Biochemist: The target is bacterial RNA polymerase subunit sigma-24: MDGATAVLPNEPALVAQAAEEPAAFAALYDHYFGRVYNYVRYRVQGAQATDDIVAQVFERALGRITSYQPERAPFSVWLFAIARNAIADHHRRKVRRPTISVESLDQQPSPRPHPEEIAIHNETCTVLFAALAQLRERERDIIALKFAAGLTNRRIAEITNLSPTNVGVILYRAMRRLREELAGQEIDHE

The starting minibinder is: SFEEKQKELLEELKEKLKEFDDYPDNNGGNASKEILDRMMDEIFAVIRDIYLSYLAQLEEEKKEQQ

Backbone model:
Amino acid sequence: MDGATAVLPNEPALVAQAAEEPAAFAALYDHYFGRVYNYVRYRVQGAQATDDIVAQVFERALGRITSYQPERAPFSVWLFAIARNAIADHHRRKVRRPTISVESLDQQPSPRPHPEEIAIHNETCTVLFAALAQLRERERDIIALKFAAGLTNRRIAEITNLSPTNVGVILYRAMRRLREELAGQEIDHE
Amino acid sequence: SFEEKQKELLEELKEKLKEFDDYPDNNGGNASKEILDRMMDEIFAVIRDIYLSYLAQLEEEKKEQQ
């Protein structure tokens, strides 16, 4: 999976060349696309919105690469900050258009930004994602950076401007929540 | 199959969560940070596998509808 700490060979050199060399940026894109996609997909509802936001993330990254300062942050930290901002922009746009007729309220999709969009015929996914959906939005963001983006606690702390201790506490709380929900599932089988 | 894989991953997740709950109180009082961090990483790796398998299934269902 990502167990060998997926490392892009010559990443610093590729980043330095990316503004002027399309192949260098393409290598960065190929390396990071999956993690960015998985992270955005978890944070927003729907595959179509995900595609749009991921495209925006890499478009913004290319347009801003000349201002990236490697001495201030690793490239991954900088890239995921852009992704988080693109998601925040998306959420703000949805808040600005909340008006729905009374007649459509019963058919209105839930405004919950969580991965419970589907029990495509699987109870495991339903239980897991329902448990994670009980977390606050900030905590869901950190969880997504951890499992969907595959980032270390240190990188998550840098991205979110939290201490590594705070990141650890949030992840620990999530694990405790999952333990409680899964134990309830076992009780149902007795 | 997708369902069998998800059930296996869920059982693995339950086992690792139990191990994590049990570890800090092994009477050492001095729970190793490196071991706790490793256990946390393993748990979230299983969660990641559940999630990625789910996304792969969604993509497969989308192809069948087209």
């Amino acid at each position: 999976m990502d167990g060998a700490t997926a490392v892009l060979p010559n990443e610093p050199a590729l980043v330095a060349q990316a503004a002027e060399e399309p192949a260098a940026f393409a290598a960065l894109y190929d390396h990071y696309f999956g993690r960015v996609y998985n992270y955005v997909r978890y944070r927003v509802q729907g595959a179509q919105a995900t595609d749009d936001i991921v495209a925006q993330v890499f478009e913004r990254a290319l347009g801003r690469i000349t201002s990236y300062q490697p001495e201030r942050a690793p490239f991954s930290v900088w890239l995921f900050a852009i992704a988080r901002n693109a998601i925040a922009d998306h959420h703000r746009r949805k808040v600005r258009r909340p008006t729905i007729s009374v007649e459509s309220l019963d058919q209105q999709p839930s405004p919950r930004p969580h991965p419970e969009e589907i029990a495509i015929h699987n109870e495991t996914c339903t239980v897991l994602f329902a448990a994670l959906a009980q977390l606050r939005e900030r905590e869901r963001d950190i969880i997504a950076l951890k499992f969907a983006a595959g980032l270390t606690n240190r990188r998550i702390a840098e991205i979110t401007n939290l201490s590594p201790t705070n990141v650890g506490v949030i992840l620990y709380r999530a694990m405790r929540r999952l333990r409680e929900e899964l134990a309830g599932q076992e009780i149902d089988h007795e | 199959s997708f369902e069998e894989k998800q059930k296996e991953l869920l059982e693995e997740l339950k086992e690792k969560l139990k191990e994590f709950d049990d570890y800090p109180d092994n009477n050492g009082g001095n729970a190793s940070k490196e071991i706790l961090d490793r256990m946390m990483d393993e748990i979230f790796a299983v969660i990641r596998d559940i999630y990625l398998s789910y996304l792969a299934q969604l993509e497969e269902e989308k192809k069948e509808q087209q």

Structural biologist: All the structures and effects we discuss are model predictions, unverified by measurement.

Biochemist: What is your verdict on Q6A with L10M: a help, a hindrance, or neither?

Structural biologist: Neither, by prediction. In the binder's first helix, Ala6 keeps Gln6's contact with target Thr124 but loses Asn122. Met10 touches target Thr124 and Leu182, as leucine does. The starting design remains the parent sequence.

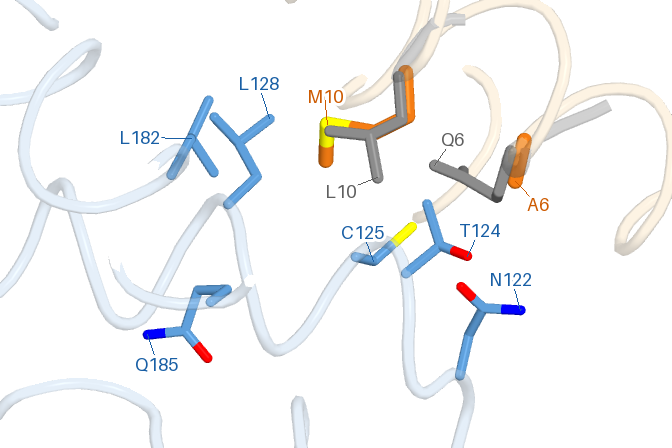
Q6A and L10M near target Asn122, Thr124 and Leu182, with old side chains gray, new ones orange and target residues blue. In every panel, a dashed line is a polar contact in that particular model; the discussion ignores those that don't recur across predictions.

Biochemist: Can I order L10M with F44I without worrying about losing binding?

Structural biologist: Yes, binding is predicted to improve. Met10 now reaches target Val127 and Leu128 as well as Thr124 and Leu182. In the second helix, Ile44 keeps phenylalanine's contacts with target Ile143, Lys146, Phe147 and Met175, losing Leu171. The smaller residue may let the helices settle better, though neither mutation is tested alone. Both enter the parent sequence.

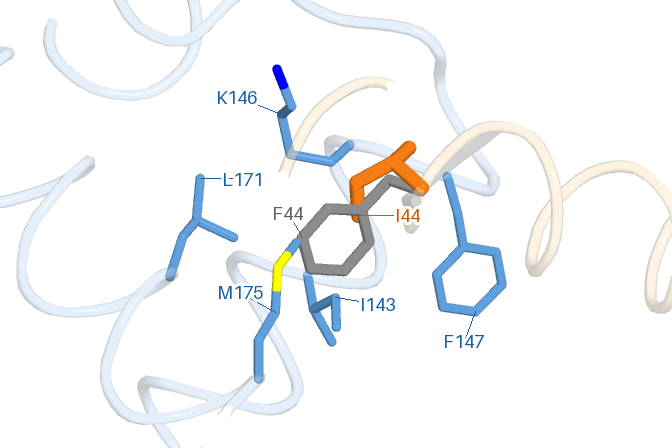
F44I among target Ile143, Lys146, Phe147, Leu171 and Met175.

Biochemist: Does Q6A alone reduce affinity?

Structural biologist: No, predicted affinity stays about level. Alanine again keeps target Thr124 and loses Asn122, suggesting that contact is dispensable. The parent sequence keeps Gln6.

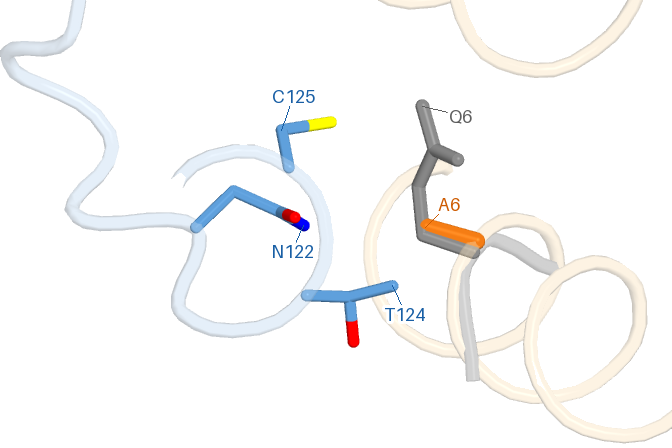
Q6A beside target Asn122, Thr124 and Cys125.

Biochemist: Following Y54F and Q57S, how does the mutant compare with the parent sequence?

Structural biologist: It is expected to bind comparably, and neither mutation is kept. Late in the second helix, Phe54 retains tyrosine's contact with target Cys125 and trades Phe129 for Ile118, perhaps an even hydrophobic exchange. Binder position 57 has no consistent partner either way.

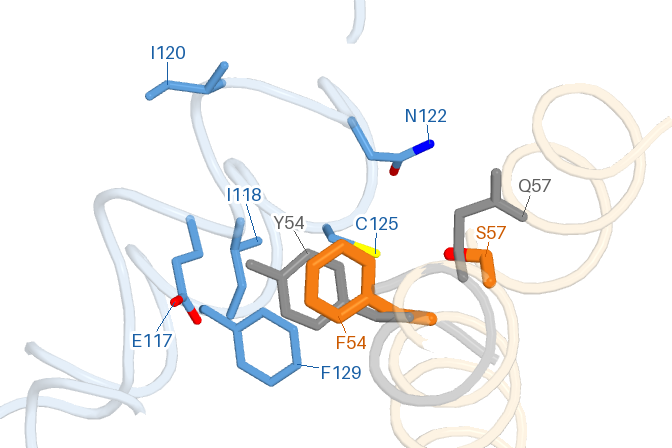
Y54F and Q57S near target Ile118, Ile120, Cys125 and Phe129.

Biochemist: Is the L36I mutant a tighter or a looser binder?

Structural biologist: Neither, in the model, so Leu36 stays. Both of these similarly hydrophobic side chains rest against target Tyr172.

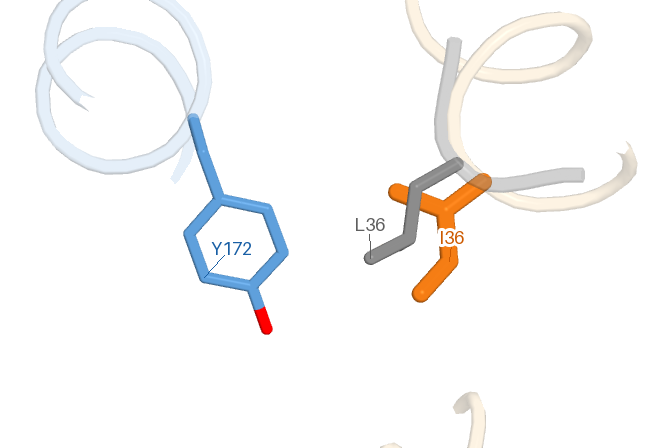
L36I beside target Tyr172.

Biochemist: Is R48H with L55F a help or a hindrance?

Structural biologist: A predicted hindrance. Binder Arg48 hydrogen-bonds to the backbone of target Lys146 and Phe147, whereas histidine only touches Phe147 and Asn38. Binder position 55 switches from target Asn38 to Arg41, and binder Tyr51 loses its hydrogen bonds to the backbone of target Asn38 and Tyr42. The lost bonds may explain the drop, but I can't blame either mutation separately.

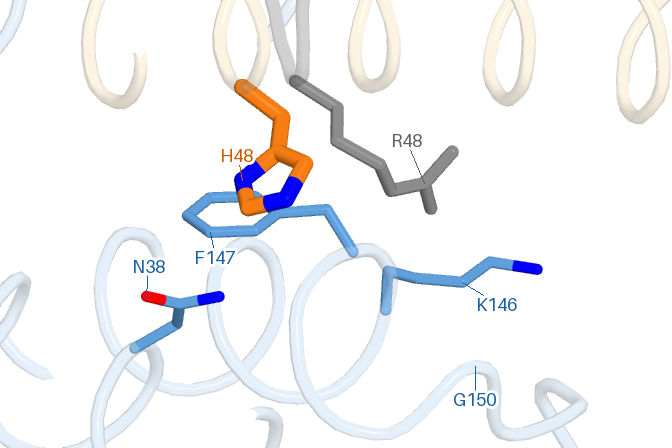
R48H near target Asn38, Lys146 and Phe147.

Biochemist: Can I order R48S without sacrificing binding?

Structural biologist: Yes, binding is expected to hold steady. Serine loses the bond to target Lys146 but still touches Phe147 and hydrogen-bonds to its backbone. That bond seems more important than arginine's length or charge. The parent sequence keeps Arg48.

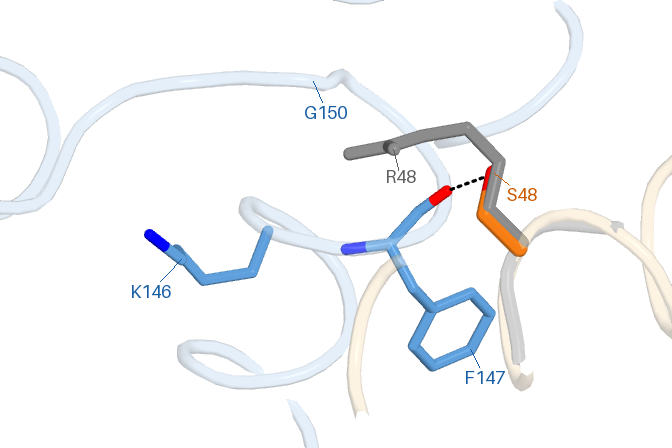
R48S beside target Lys146, Phe147 and Gly150.

Biochemist: Does K7Y with K18A reduce affinity?

Structural biologist: No, the prediction is much the same, and neither is kept. In the first helix, position 7 only grazes target Thr124 with either residue. Ala18 removes a positive charge near target Arg179 but also most of the contact, so the effects may cancel.

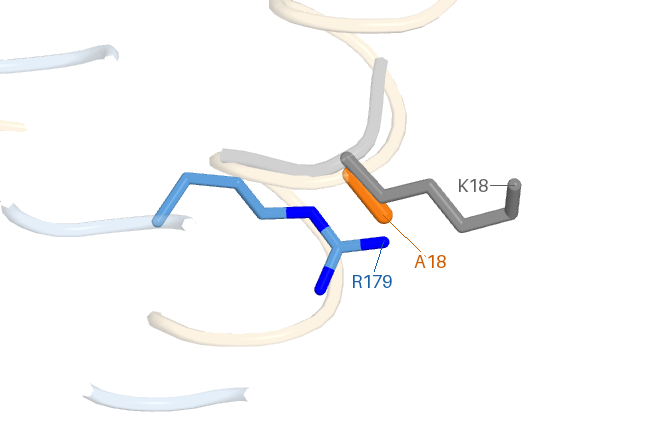
K18A near target Arg179.

Biochemist: After I50H and Y51T, how does binding compare?

Structural biologist: It is predicted to be far worse. In the parent sequence, Ile50 lies against target Leu128, while Tyr51 makes its backbone hydrogen bonds and nestles among target Asn38, Tyr42, Phe129, Phe147 and Ala148. The mutant cannot be placed reliably, so its contacts are unknown. Polar histidine and short threonine plausibly suit this largely hydrophobic surface poorly.

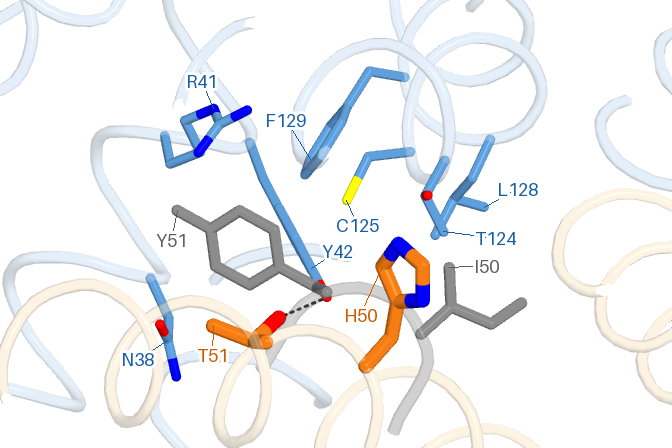
I50H and Y51T with target Asn38, Tyr42, Leu128 and Phe129.

Biochemist: Relative to the parent sequence, is K18E tighter or looser?

Structural biologist: Neither; computed affinity is similar, so Lys18 stays. Glutamate turns the like-charge pairing with target Arg179 into a salt bridge, but competition from water may leave little net gain.

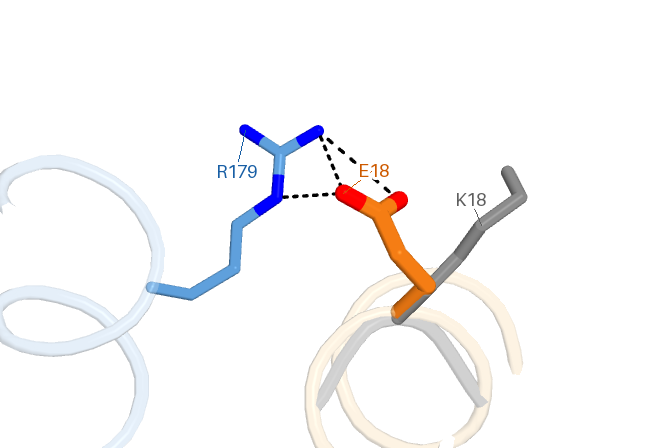
K18E beside target Arg179.

Biochemist: What is your verdict on M10I with I47Q?

Structural biologist: A large hindrance, by prediction. Binder Met10 normally covers the target patch around Val127 and Leu128, and binder Ile47 meets target Phe147. The mutant has no trustworthy bound arrangement. Burying a polar amide could be costly, as could losing methionine's flexible reach, and this pair cannot separate the two.

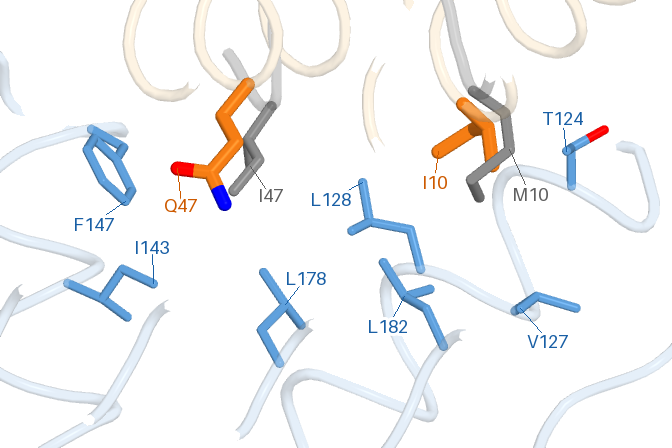
M10I and I47Q with target Val127, Leu128, Phe147 and Leu182.

Biochemist: Can I order R48I and expect to keep binding?

Structural biologist: No, predicted binding falls sharply. Isoleucine touches target Phe147, but its side chain cannot hydrogen-bond as arginine and serine do. Binder Tyr51 also loses its hold on target Asn38 and Phe147, suggesting the disturbance spreads along the helix.

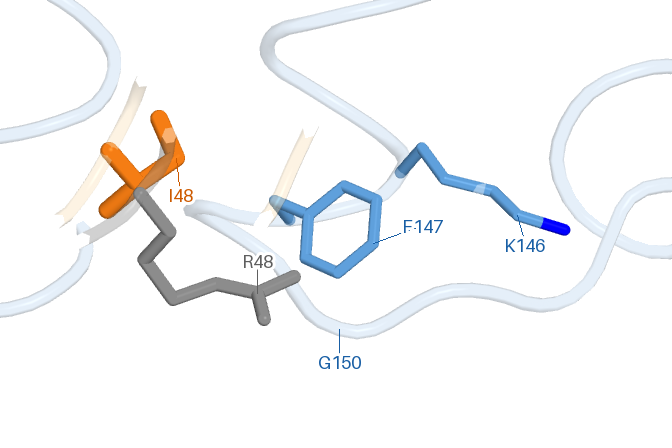
R48I beside target Lys146, Phe147 and Gly150.

Biochemist: Does L17Y with Y51M reduce affinity?

Structural biologist: Yes, greatly, in the model. Met51 touches target Tyr42, Leu128 and Phe129 but lacks tyrosine's hydrogen bonds. Tyr17 trades target Leu178 for Leu182 and bonds to the Met175 backbone, while binder Met10 and Leu13 both lose target Leu182. Crowding on the first helix, lost anchoring on the second, or both could be responsible.

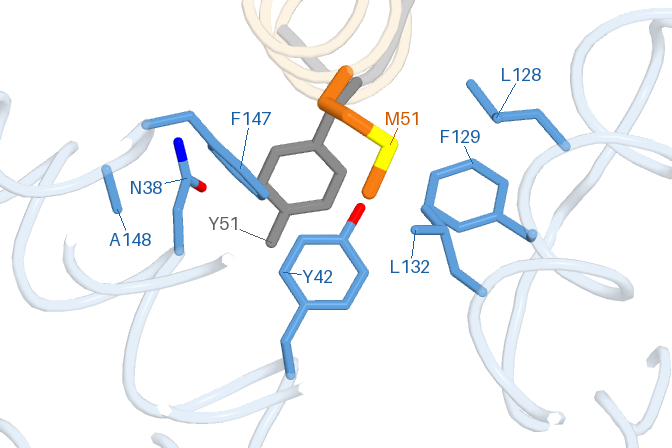
Y51M among target Asn38, Tyr42, Leu128 and Phe129.

Biochemist: Following I47V, how does the mutant compare?

Structural biologist: Its predicted binding is comparable. Valine is one carbon smaller yet still reaches target Phe147. Ile47 stays.

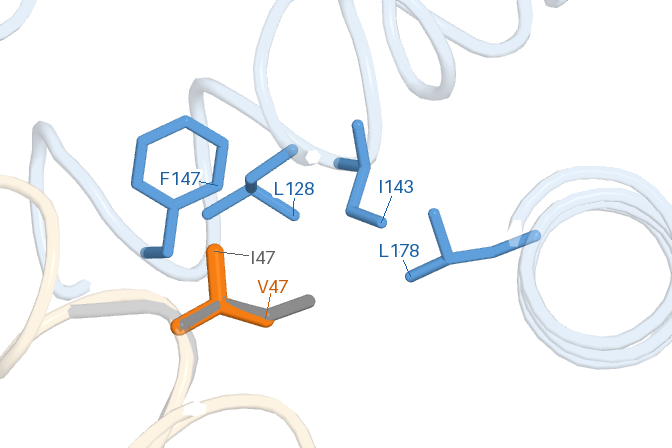
I47V near target Leu128, Ile143, Phe147 and Leu178.

Biochemist: Is K14M tighter or looser?

Structural biologist: Neither, as modelled, so Lys14 stays. Methionine gives up lysine's salt bridge with target Glu186 but still touches that residue and adds Leu182, which may compensate.

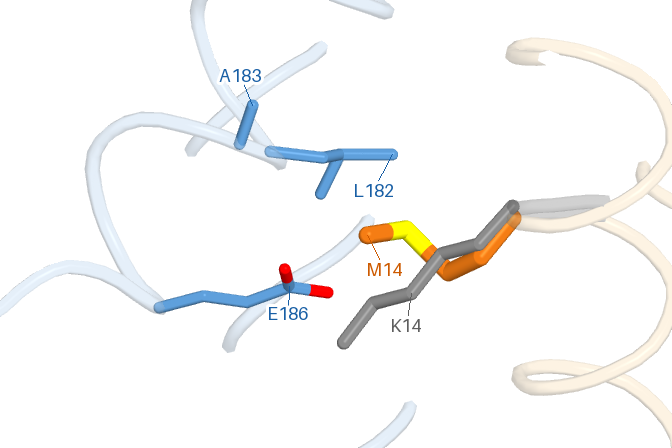
K14M near target Leu182 and Glu186.

Biochemist: Would you call I47A a help, a hindrance, or neither?

Structural biologist: A severe predicted hindrance. Alanine loses target Phe147 and only brushes Leu128, while binder Ile44 loses target Ile143. Since valine is tolerated, alanine probably leaves too large a gap in the hydrophobic interface.

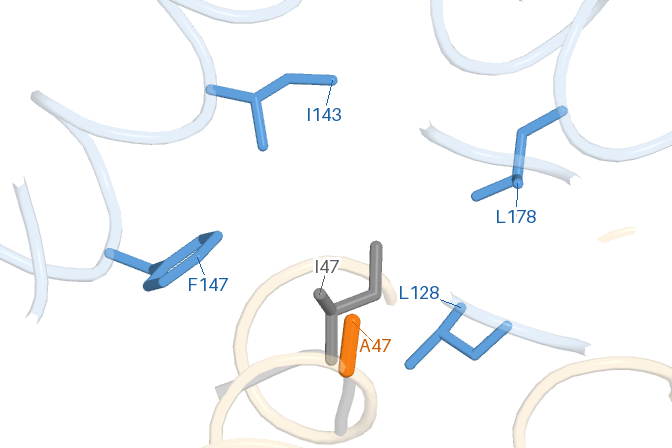
I47A near target Leu128, Ile143, Phe147 and Leu178.

Biochemist: Can I order R48V with Q65M without losing binding?

Structural biologist: No, a steep drop is predicted. Val48 touches target Phe147 without arginine's hydrogen bonds, and binder Tyr51 loses its bond to target Asn38. Near the binder's end, Met65 reaches target Ile118, where glutamine has no regular partner. The resemblance to R48I points toward valine, without proving it.

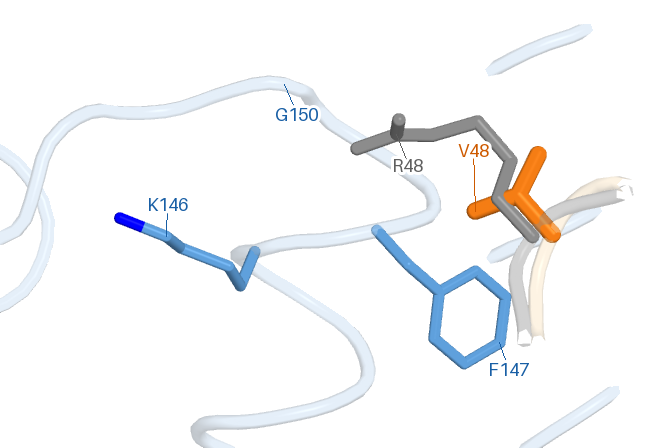
R48V beside target Lys146, Phe147 and Gly150.

Biochemist: Does P24A reduce affinity?

Structural biologist: No, it raises predicted affinity and joins the parent sequence. Pro24 hardly reaches target Tyr172, whereas alanine sits against it. Binder Asp21 now packs against target Arg176, and binder Asp25 gains a salt bridge to it. Removing proline may let the end of the first helix take a better-fitting shape.

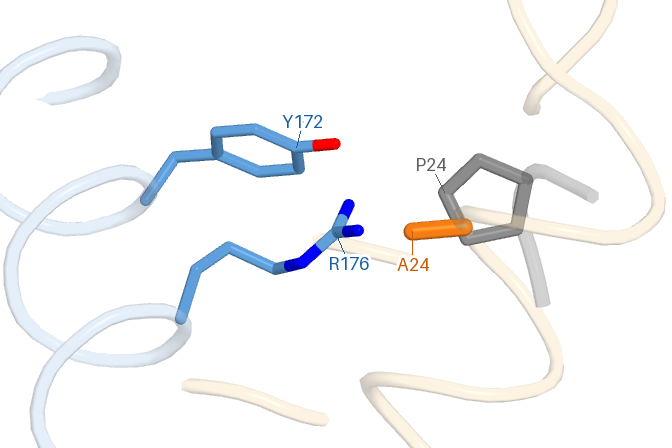
P24A near target Tyr172 and Arg176.

Biochemist: Which design comes out best overall?

Structural biologist: The one carrying L10M, F44I and P24A, predicted to bind far better than the start: SFEEKQKELMEELKEKLKEFDDYADNNGGNASKEILDRMMDEIIAVIRDIYLSYLAQLEEEKKEQQ

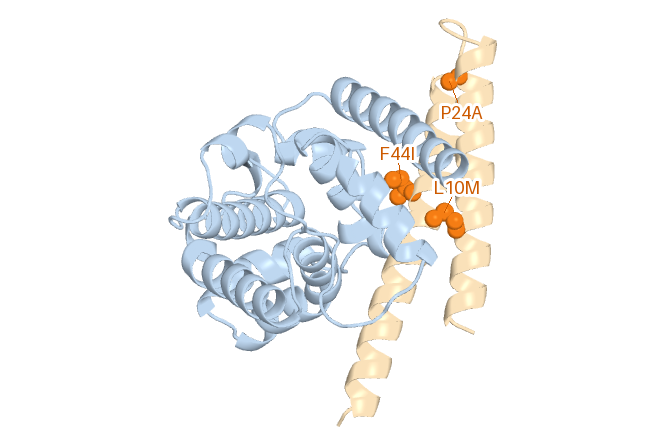
The final complex, with the target pale blue, the binder pale orange and the side chains of L10M, F44I and P24A as orange spheres.

Biochemist: So what does this target want from a binder?

Structural biologist: The predictions favor a hydrophobic face across both helices, secured by hydrogen bonds to the target's backbone. On the first helix, Met10 covers target Val127 and Leu128, Leu17 and Phe20 meet target Met175, and alanine is preferred to proline at 24, beside target Tyr172.

On the second, Ile44 is favored in combination with Met10, and position 47 needs a hydrophobic side chain that reaches target Phe147, such as isoleucine or valine. Position 48 wants a donor that bonds to that residue's backbone, such as arginine or serine. Tyr51 offers both aromatic packing and hydrogen bonds and looks worth keeping, although it is only replaced in double mutants.

The predictions argue against alanine at 47 and branched hydrophobic residues at 48, and less directly against polar residues at 47 or 50. Changing the charges at binder positions 14 and 18 brings little predicted benefit.